# A helical minibinder against an FMN-binding negative transcriptional regulator

The site on this FMN-binding negative transcriptional regulator from Pseudomonadota posed a mixed chemical problem. Hydrophobic side chains lay beside two arginines, each with a greasy stem and a charged tip, so a binder had to cover nonpolar surface without stranding a charge away from water.

Target sequence: MGVRVDRFAPRSDADLLRLVQQQPLAWVVSGSVADDNFRSTLLPILAETDADGRIVRLVGHFARSNDQYKLLMQNPKAVMLVLGSNGYISPSWMQDRTQAPTWNYASAQFFVDVEFFEQPAAIEAHLRELVDTMERQTPRADRAPAWKVDDMGPRYGSLAQRVIGFRAQIRNVRARFKLGQDERDDVLTDIMTGLEQGARAELHTWMREFNPGRG

Starting binder, 67 residues: MTEEELYIEQLNEFLDEAEELAINQGYYVNEIKDILKEEFPKYFSDDEVDLIISLFQFFLPGVIKEN

Modelled complex:
């Protein structure tokens, strides 16, 4: 009995979590062209995890005026698309010029059922968690204090009343981490060198991690 | 009416107009800023319009389109 290992799968649930945390802007896609209700919105998401670190829900918010929210109230099925680090891989970096160009990338598709929440306290808790999460990931000079929702002053209420929150229950995940696993050792070495000179540090870091002892 | 209450009243009118310009009239972010700077100069400086629109775009994603 053999389980086929997808060469481009994430190494573990931790890779998926890192992807979402590093690239929280997701396309929320719903509906169909055939029904003339296809919609997409690019918006930030936060991951909720179980005790094992698996992402079980995605949490975010819509503007109340966005008609995609209204369509999701009628049919809650959506896909949330995350594209992480990515880059064009040029054969011009390689000694073997017969290689083809390609794209490397880390990505995930979350198939979800979306539920909404509107209580002002729950919306506030979510918006604060979003800002706090992003600020924890933000480099800043010295020990300057993080930005907080409180820094909006009296503007908070006006903006927050235009927000609706959501929790998206994950039904399935399809992820693809195409990061040089299929390259010959000599080609991978040339790619890593090219990425260093092109200042694609995040892609370079991902590729090094997925190709231990190589390049 | 307190100064803060007047500010909030004008901010709500500003935000309503920003949504109208974006959703129903199809304007993009730079056009919306220019219009609002002309319509609200008594209450909001140019810098404050830029700030409010930036907060709008952060908290209300997908409403105002980028040029």
């Amino acid at each position: 009995m053999g389980v086929r290992v997808d060469r481009f799968a994430p190494r573990s649930d931790a890779d998926l979590l890192r992807l979402v945390q590093q690239q929280p802007l997701a396309w929320v896609v719903s509906g169909s062209v055939a029904d003339d209700n296809f919609r997409s919105t690019l918006l930030p998401i936060l991951a909720e995890t179980d005790a094992d670190g698996r992402i079980v829900r995605l949490v975010g918010h819509f503007a109340r005026s966005n008609d995609q929210y209204k369509l999701l109230m009628q049919n809650p099925k959506a896909v949330m698309l995350v594209l992480g680090s990515n880059g064009y891989i040029s054969p011009s970096w390689m000694q073997d010029r017969t290689q083809a160009p390609t794209w490397n990338y880390a990505s995930a598709q979350f198939f979800v059922d979306v539920e909404f929440f509107e209580q002002p306290a729950a919306i506030e808790a979510h918006l604060r968690e979003l800002v706090d999460t992003m600020e924890r990931q933000t480099p800043r000079a010295d020990r300057a204090p993080a930005w907080k929702v409180d820094d909006m002053g009296p503007r908070y209420g006006s903006l927050a009343q235009r927000v609706i929150g959501f929790r998206a229950q994950i039904r399935n995940v399809r992820a693809r981490f195409k990061l040089g696993q299929d390259e010959r050792d000599d080609v991978l070495t040339d790619i890593m060198t090219g990425l260093e000179q092109g200042a694609r540090a995040e892609l370079h870091t991902w590729m090094r991690e997925f190709n231990p002892g190589r390049g | 009416m307190t100064e803060e209450e007047l500010y909030i009243e004008q901010l709500n009118e500003f935000l309503d107009e920003a949504e109208e310009l974006a959703i129903n009239q199809g304007y993009y972010v730079n056009e919306i800023k220019d219009i609002l700077k002309e319509e609200f100069p008594k209450y909001f400086s140019d810098d404050e319009v830029d700030l409010i629109i930036s907060l709008f775009q952060f908290f209300l994603p997908g409403v105002i389109k980028e040029n």

Binding was never measured; all structures and outcomes here came from computational prediction.

In the starting model, the binder's helix 1 ran along target P154, R155, S158 and R162. Binder D16 and E19 formed salt bridges with target R162, as did binder E48 with target R155. Helix 3 covered target L127, V131, W147, M152 and L159, and the following loop met target strand residues L43 and A63. Each step altered the incumbent, the best binder so far, and was judged against it. Below, residues belong to the binder unless labelled as the target's.

## Helix 1 and the loop after helix 3

Step 1 combined E19->A in helix 1 with V63->Y in the loop and was predicted to be very harmful. Alanine gave up the salt bridge to target R162 and a hydrogen bond to target S65, while N12 lost its bond to target Q161. Y63 rested against target A63, which valine had only grazed, but this apparently did not compensate.

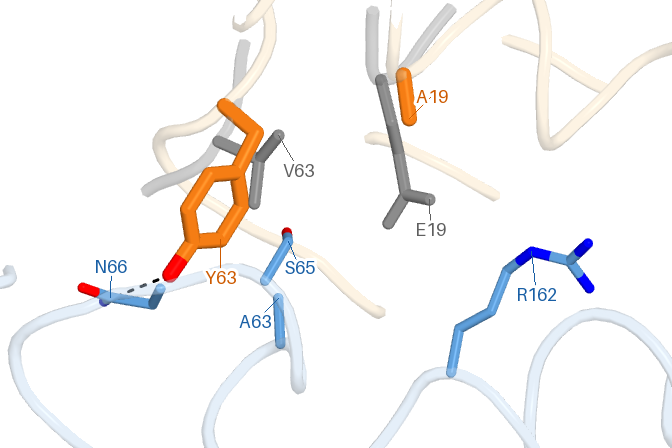
V63->Y and E19->A near target A63, S65 and R162, with old side chains gray, new ones orange and target residues blue. In every panel, a dashed line is a polar contact in that particular model; the text counts only contacts that most of the models share.

In step 2, L11->D with L60->I was also predicted to do great harm. L11 had lain against target R155 and S158, and L60 against target A63 and R162; the variant could not be placed reliably. Burying a carboxylate may have been costly, though the two replacements were not separated.

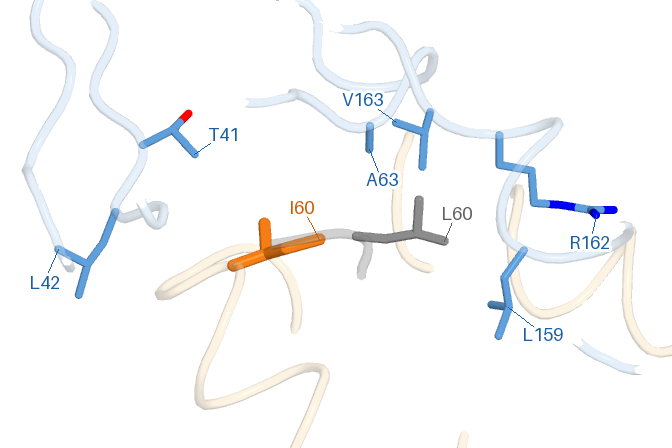
L60->I, overlaid on the earlier design's pose, near target A63, L159, R162 and V163.

Step 3 made E19->Q alone, and the predicted harm was large. No dependable binding pose emerged. Glutamine keeps glutamate's size and can still hydrogen bond, so the missing ingredient was probably the negative charge facing target R162.

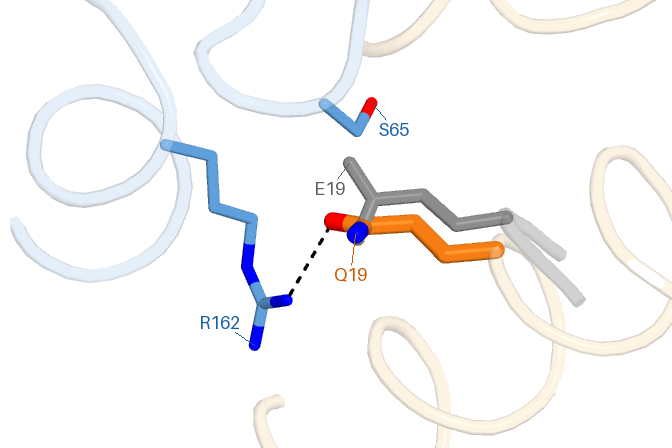
E19->Q beside target S65 and R162.

L60->V, in step 4, was predicted to be helpful and entered the incumbent. Valine kept leucine's contacts with target A63 and R162 and added target V163. F56 now reached target L159 and P61 reached target H61, although F58's packing and hydrogen bonds from N12 to target R162 and E19 to target S65 were lost. The shorter side chain perhaps let the loop settle closer.

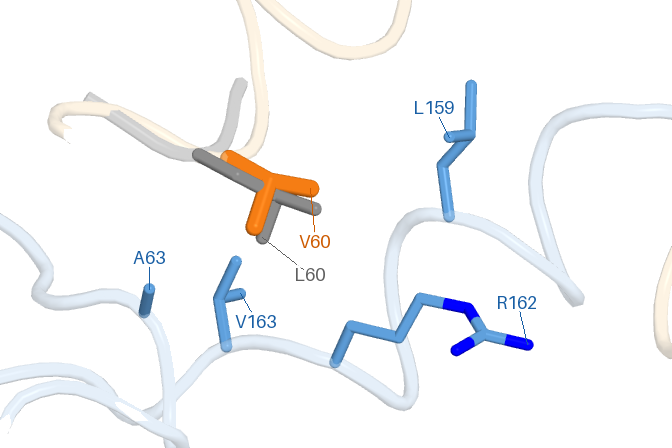
L60->V among target A63, L159, R162 and V163.

Step 5 paired E19->F with F58->H in helix 3, a combination predicted to be very harmful. The model gave no trustworthy pose. F58 had only brushed target L130 and V131, whereas E19 held a salt bridge to target R162, so step 3 made the lost charge the likelier cause.

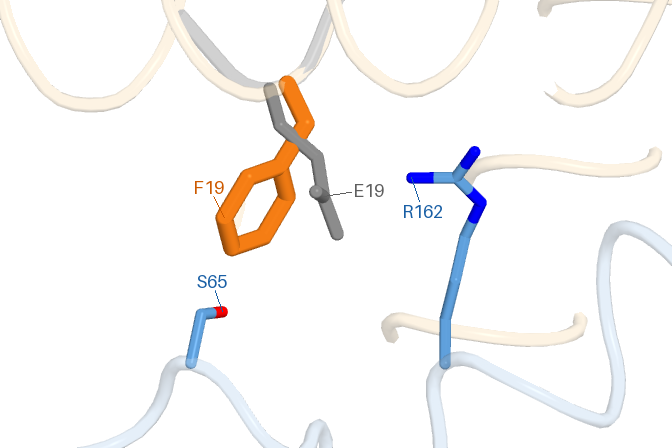
E19->F, overlaid on the earlier design's pose, beside target S65 and R162.

Q25->E, further along helix 1, was predicted to be harmless in step 6, but brought no gain and was not kept. Neither side chain made lasting contact with the target.

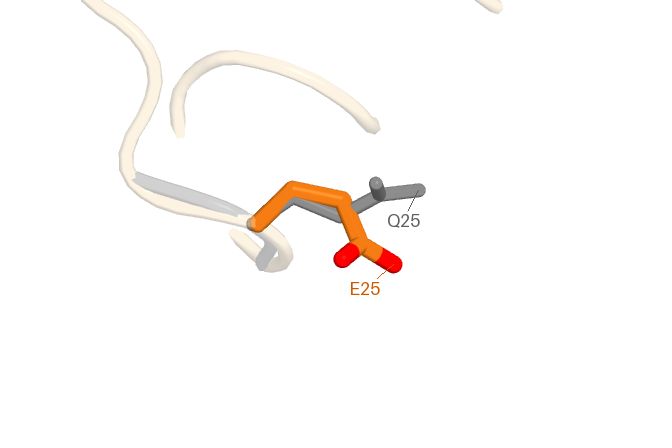
Q25->E, with no target residue near enough to draw.

For step 7, N12->Y with P61->T, the prediction was severe harm. N12 had hydrogen bonded to target S158 and Q161, with a backbone-mediated bond to target R162, and P61 had leaned on target L43 and H61. The variant's placement was uncertain; a bulky ring in a polar niche or a looser loop could have been responsible.

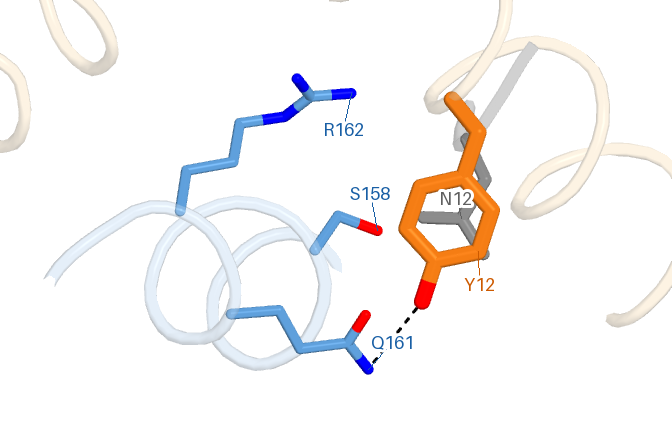
N12->Y near target S158, Q161 and R162.

## Along the target's arginine-bearing helix

Step 8 introduced L15->Y in helix 1 and L51->Y in helix 3. The pair was predicted to help, and both were carried forward. Y15 covered target S158, L159 and R162 as leucine had, while Y51 lay against target R155, which L51 had scarcely reached. F58 regained target V131 and F59 added target L159, though Y7 left target P154. Tyrosine rings suit arginine's stem and flat tip, which may explain the joint benefit.

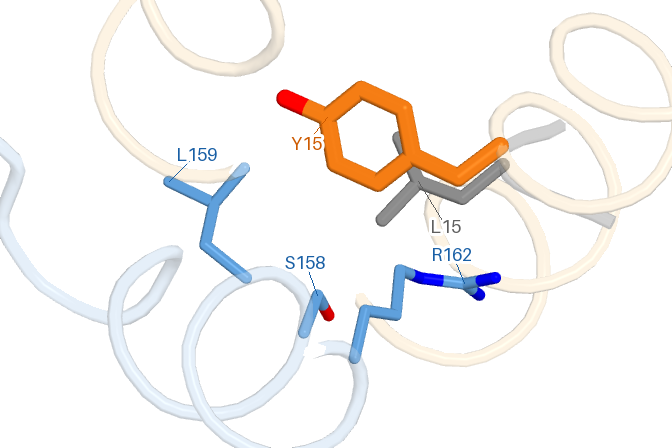
L15->Y against target S158, L159 and R162.

Y15->R, in step 9, was predicted to be very harmful. Arginine still touched target L159 and R162, and hydrogen bonded to target S158 and the backbone of target R155 and G157. However, Y7 lost its bond to target R155, and I8 and L11 lost packing. A positive charge between two target arginines plausibly cost more than the new bonds repaid.

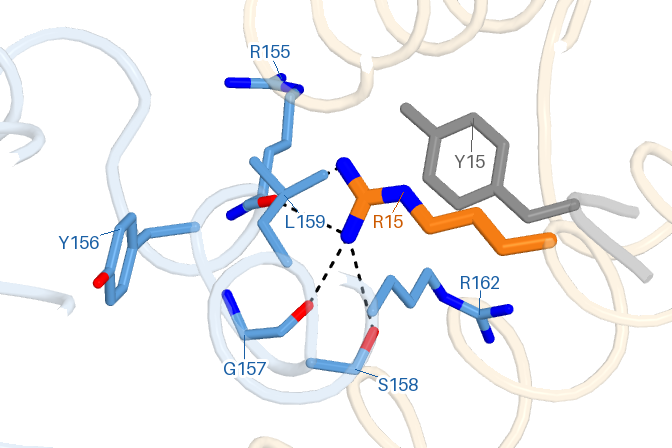
Y15->R among target R155, G157, S158, L159 and R162.

Step 10 joined N12->D to the reversal Y51->L, with large predicted harm. Aspartate kept the bonds to target S158 and R162 but lost target Q161, perhaps because its side chain cannot donate a hydrogen bond. L51 still met target R155, while E4 and I8 came away from target P154. Neither replacement could be blamed alone.

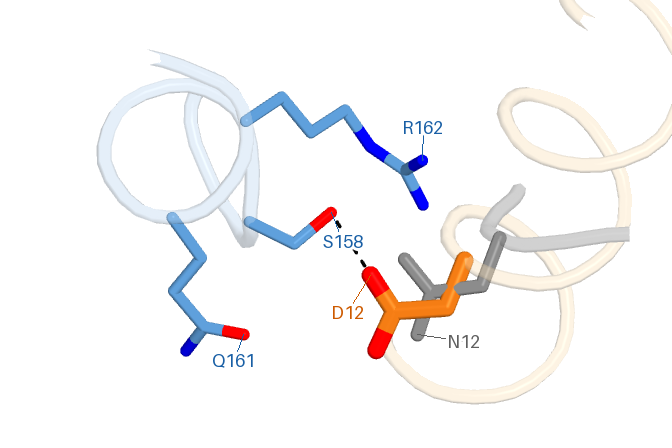
N12->D near target S158, Q161 and R162.

In step 11, D16->V by itself was predicted to be highly harmful. The salt bridge to target R162 dwindled to a glancing touch, and L55 lost target L159. That arginine seemed to need D16 as well as E19.

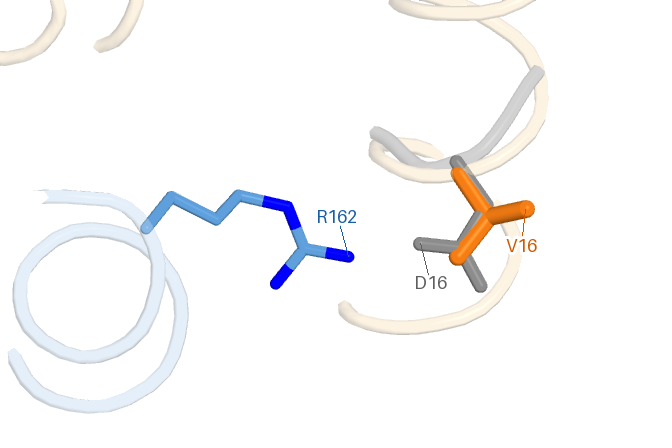
D16->V beside target R162.

## The periphery and the acidic edge

Step 12, Y28->M in a loop with E39->R in helix 2, was predicted to be helpful, and the pair joined the incumbent. Neither position engaged the target steadily before or after, so the contacts did not explain the gain.

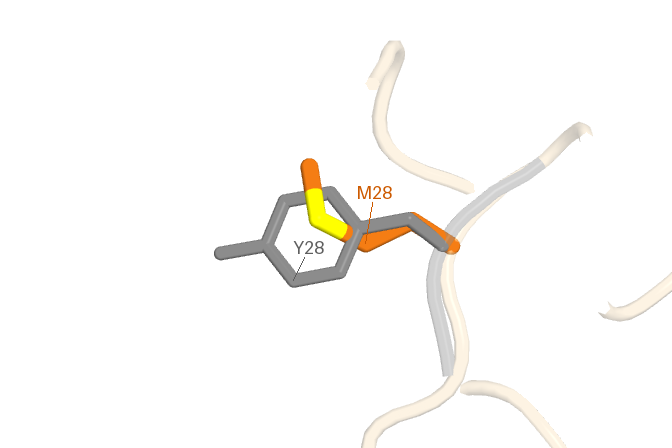
Y28->M, with no target residue within drawing distance.

D16->S and E19->I came together in step 13 and were predicted to be very harmful. Both salt bridges to target R162 disappeared, and isoleucine only skimmed target S65 and R162. S16 and N12 made new hydrogen bonds to that arginine, but neutral partners were apparently poor substitutes for charged ones.

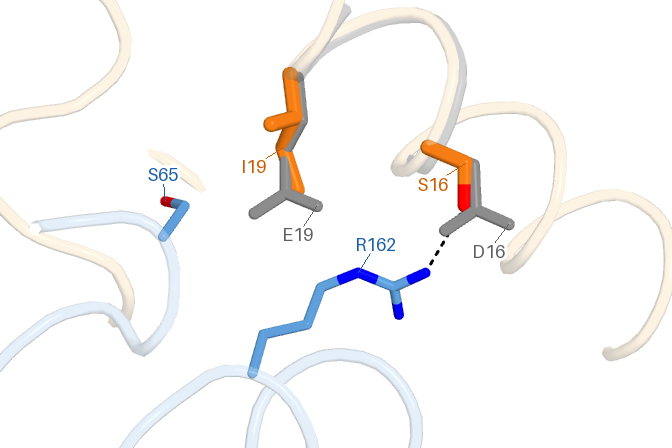
E19->I and D16->S near target S65 and R162.

## The hydrophobic contacts of helices 3 and 1

F59->L was predicted to be harmful in step 14. Leucine preserved the backbone hydrogen bond with target H61 and the packing against target L127, M152 and L159, but no longer reached target V131 or W147. It was probably too small to span the patch.

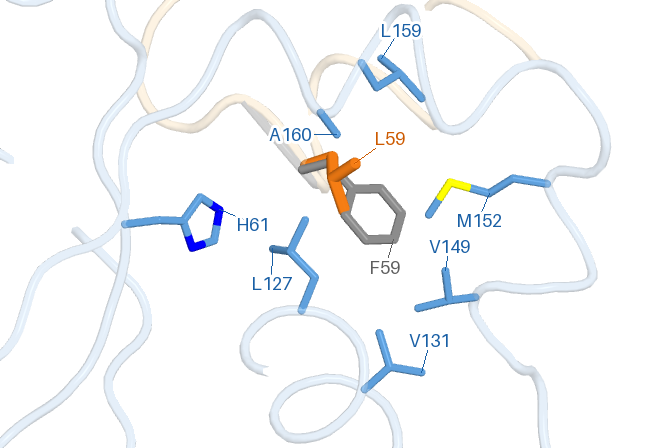
F59->L among target H61, L127, V131, M152 and L159.

Step 15 tried L55->F with V60->G, and severe harm was predicted. L55 had nestled among target W147, M152, R155 and L159, and V60 against target A63, R162 and V163. With no reliable pose for the variant, crowding by the ring and loss of the loop's anchor both remained possible causes.

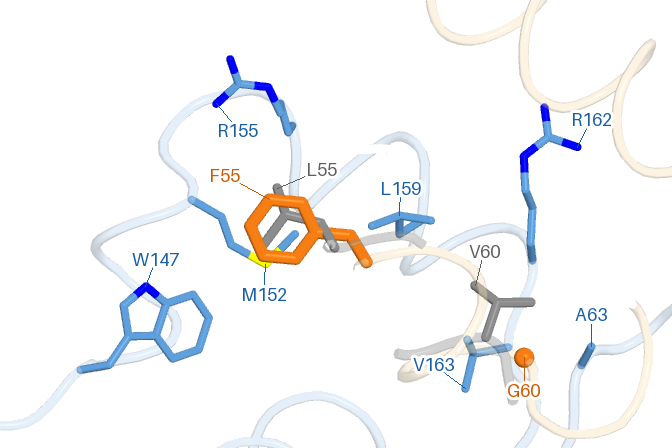
L55->F and V60->G near target A63, W147, M152, L159 and R162.

In step 16, I8->V in helix 1 was predicted to be harmless, an essentially neutral change that left the incumbent in place. Both side chains touched target P154, suggesting that isoleucine's extra carbon added little.

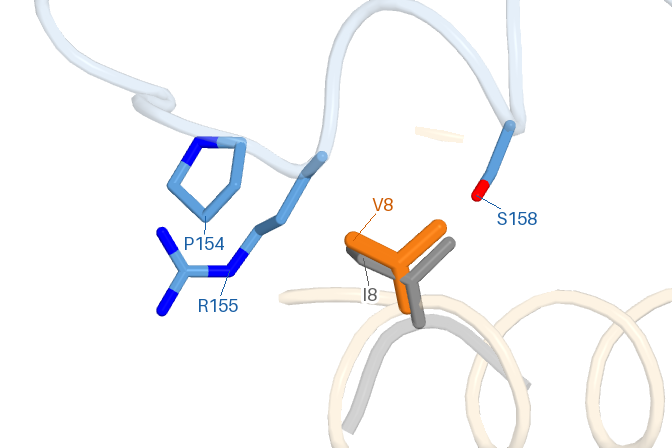
I8->V near target P154, R155 and S158.

## The whole interface

The best design was the one from step 12, carrying L15->Y, Y28->M, E39->R, L51->Y and L60->V. It was predicted to be far better than the start, with a confidently modelled interface.

Final sequence: MTEEELYIEQLNEFYDEAEELAINQGYMVNEIKDILKERFPKYFSDDEVDYIISLFQFFVPGVIKEN

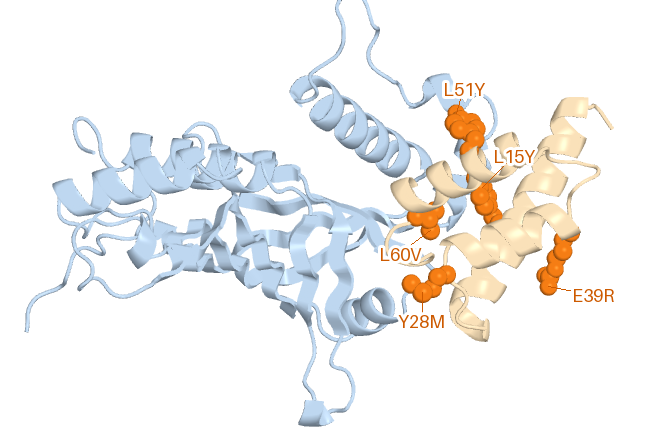
The final complex, with the target pale blue, the binder pale orange and side chains that differ from the start as orange spheres.

The predictions favored a binder that met target R162 with carboxylates at both 16 and 19, alongside asparagine at 12 for target S158 and Q161. They favored tyrosines at 15 and 51, introduced together, against the two target arginines. The hydrophobic patch was best served by a large aromatic at 59, and the target's strands by a compact valine at 60. L11, L55 and P61 supplied further packing, though each was changed only in a pair, and E48's salt bridge went untested.

Positions 8 and 25 tolerated conservative replacements. The changes to avoid, by these predictions, were removing either acid facing target R162, placing a positive charge at 15, and shrinking the side chain at 59.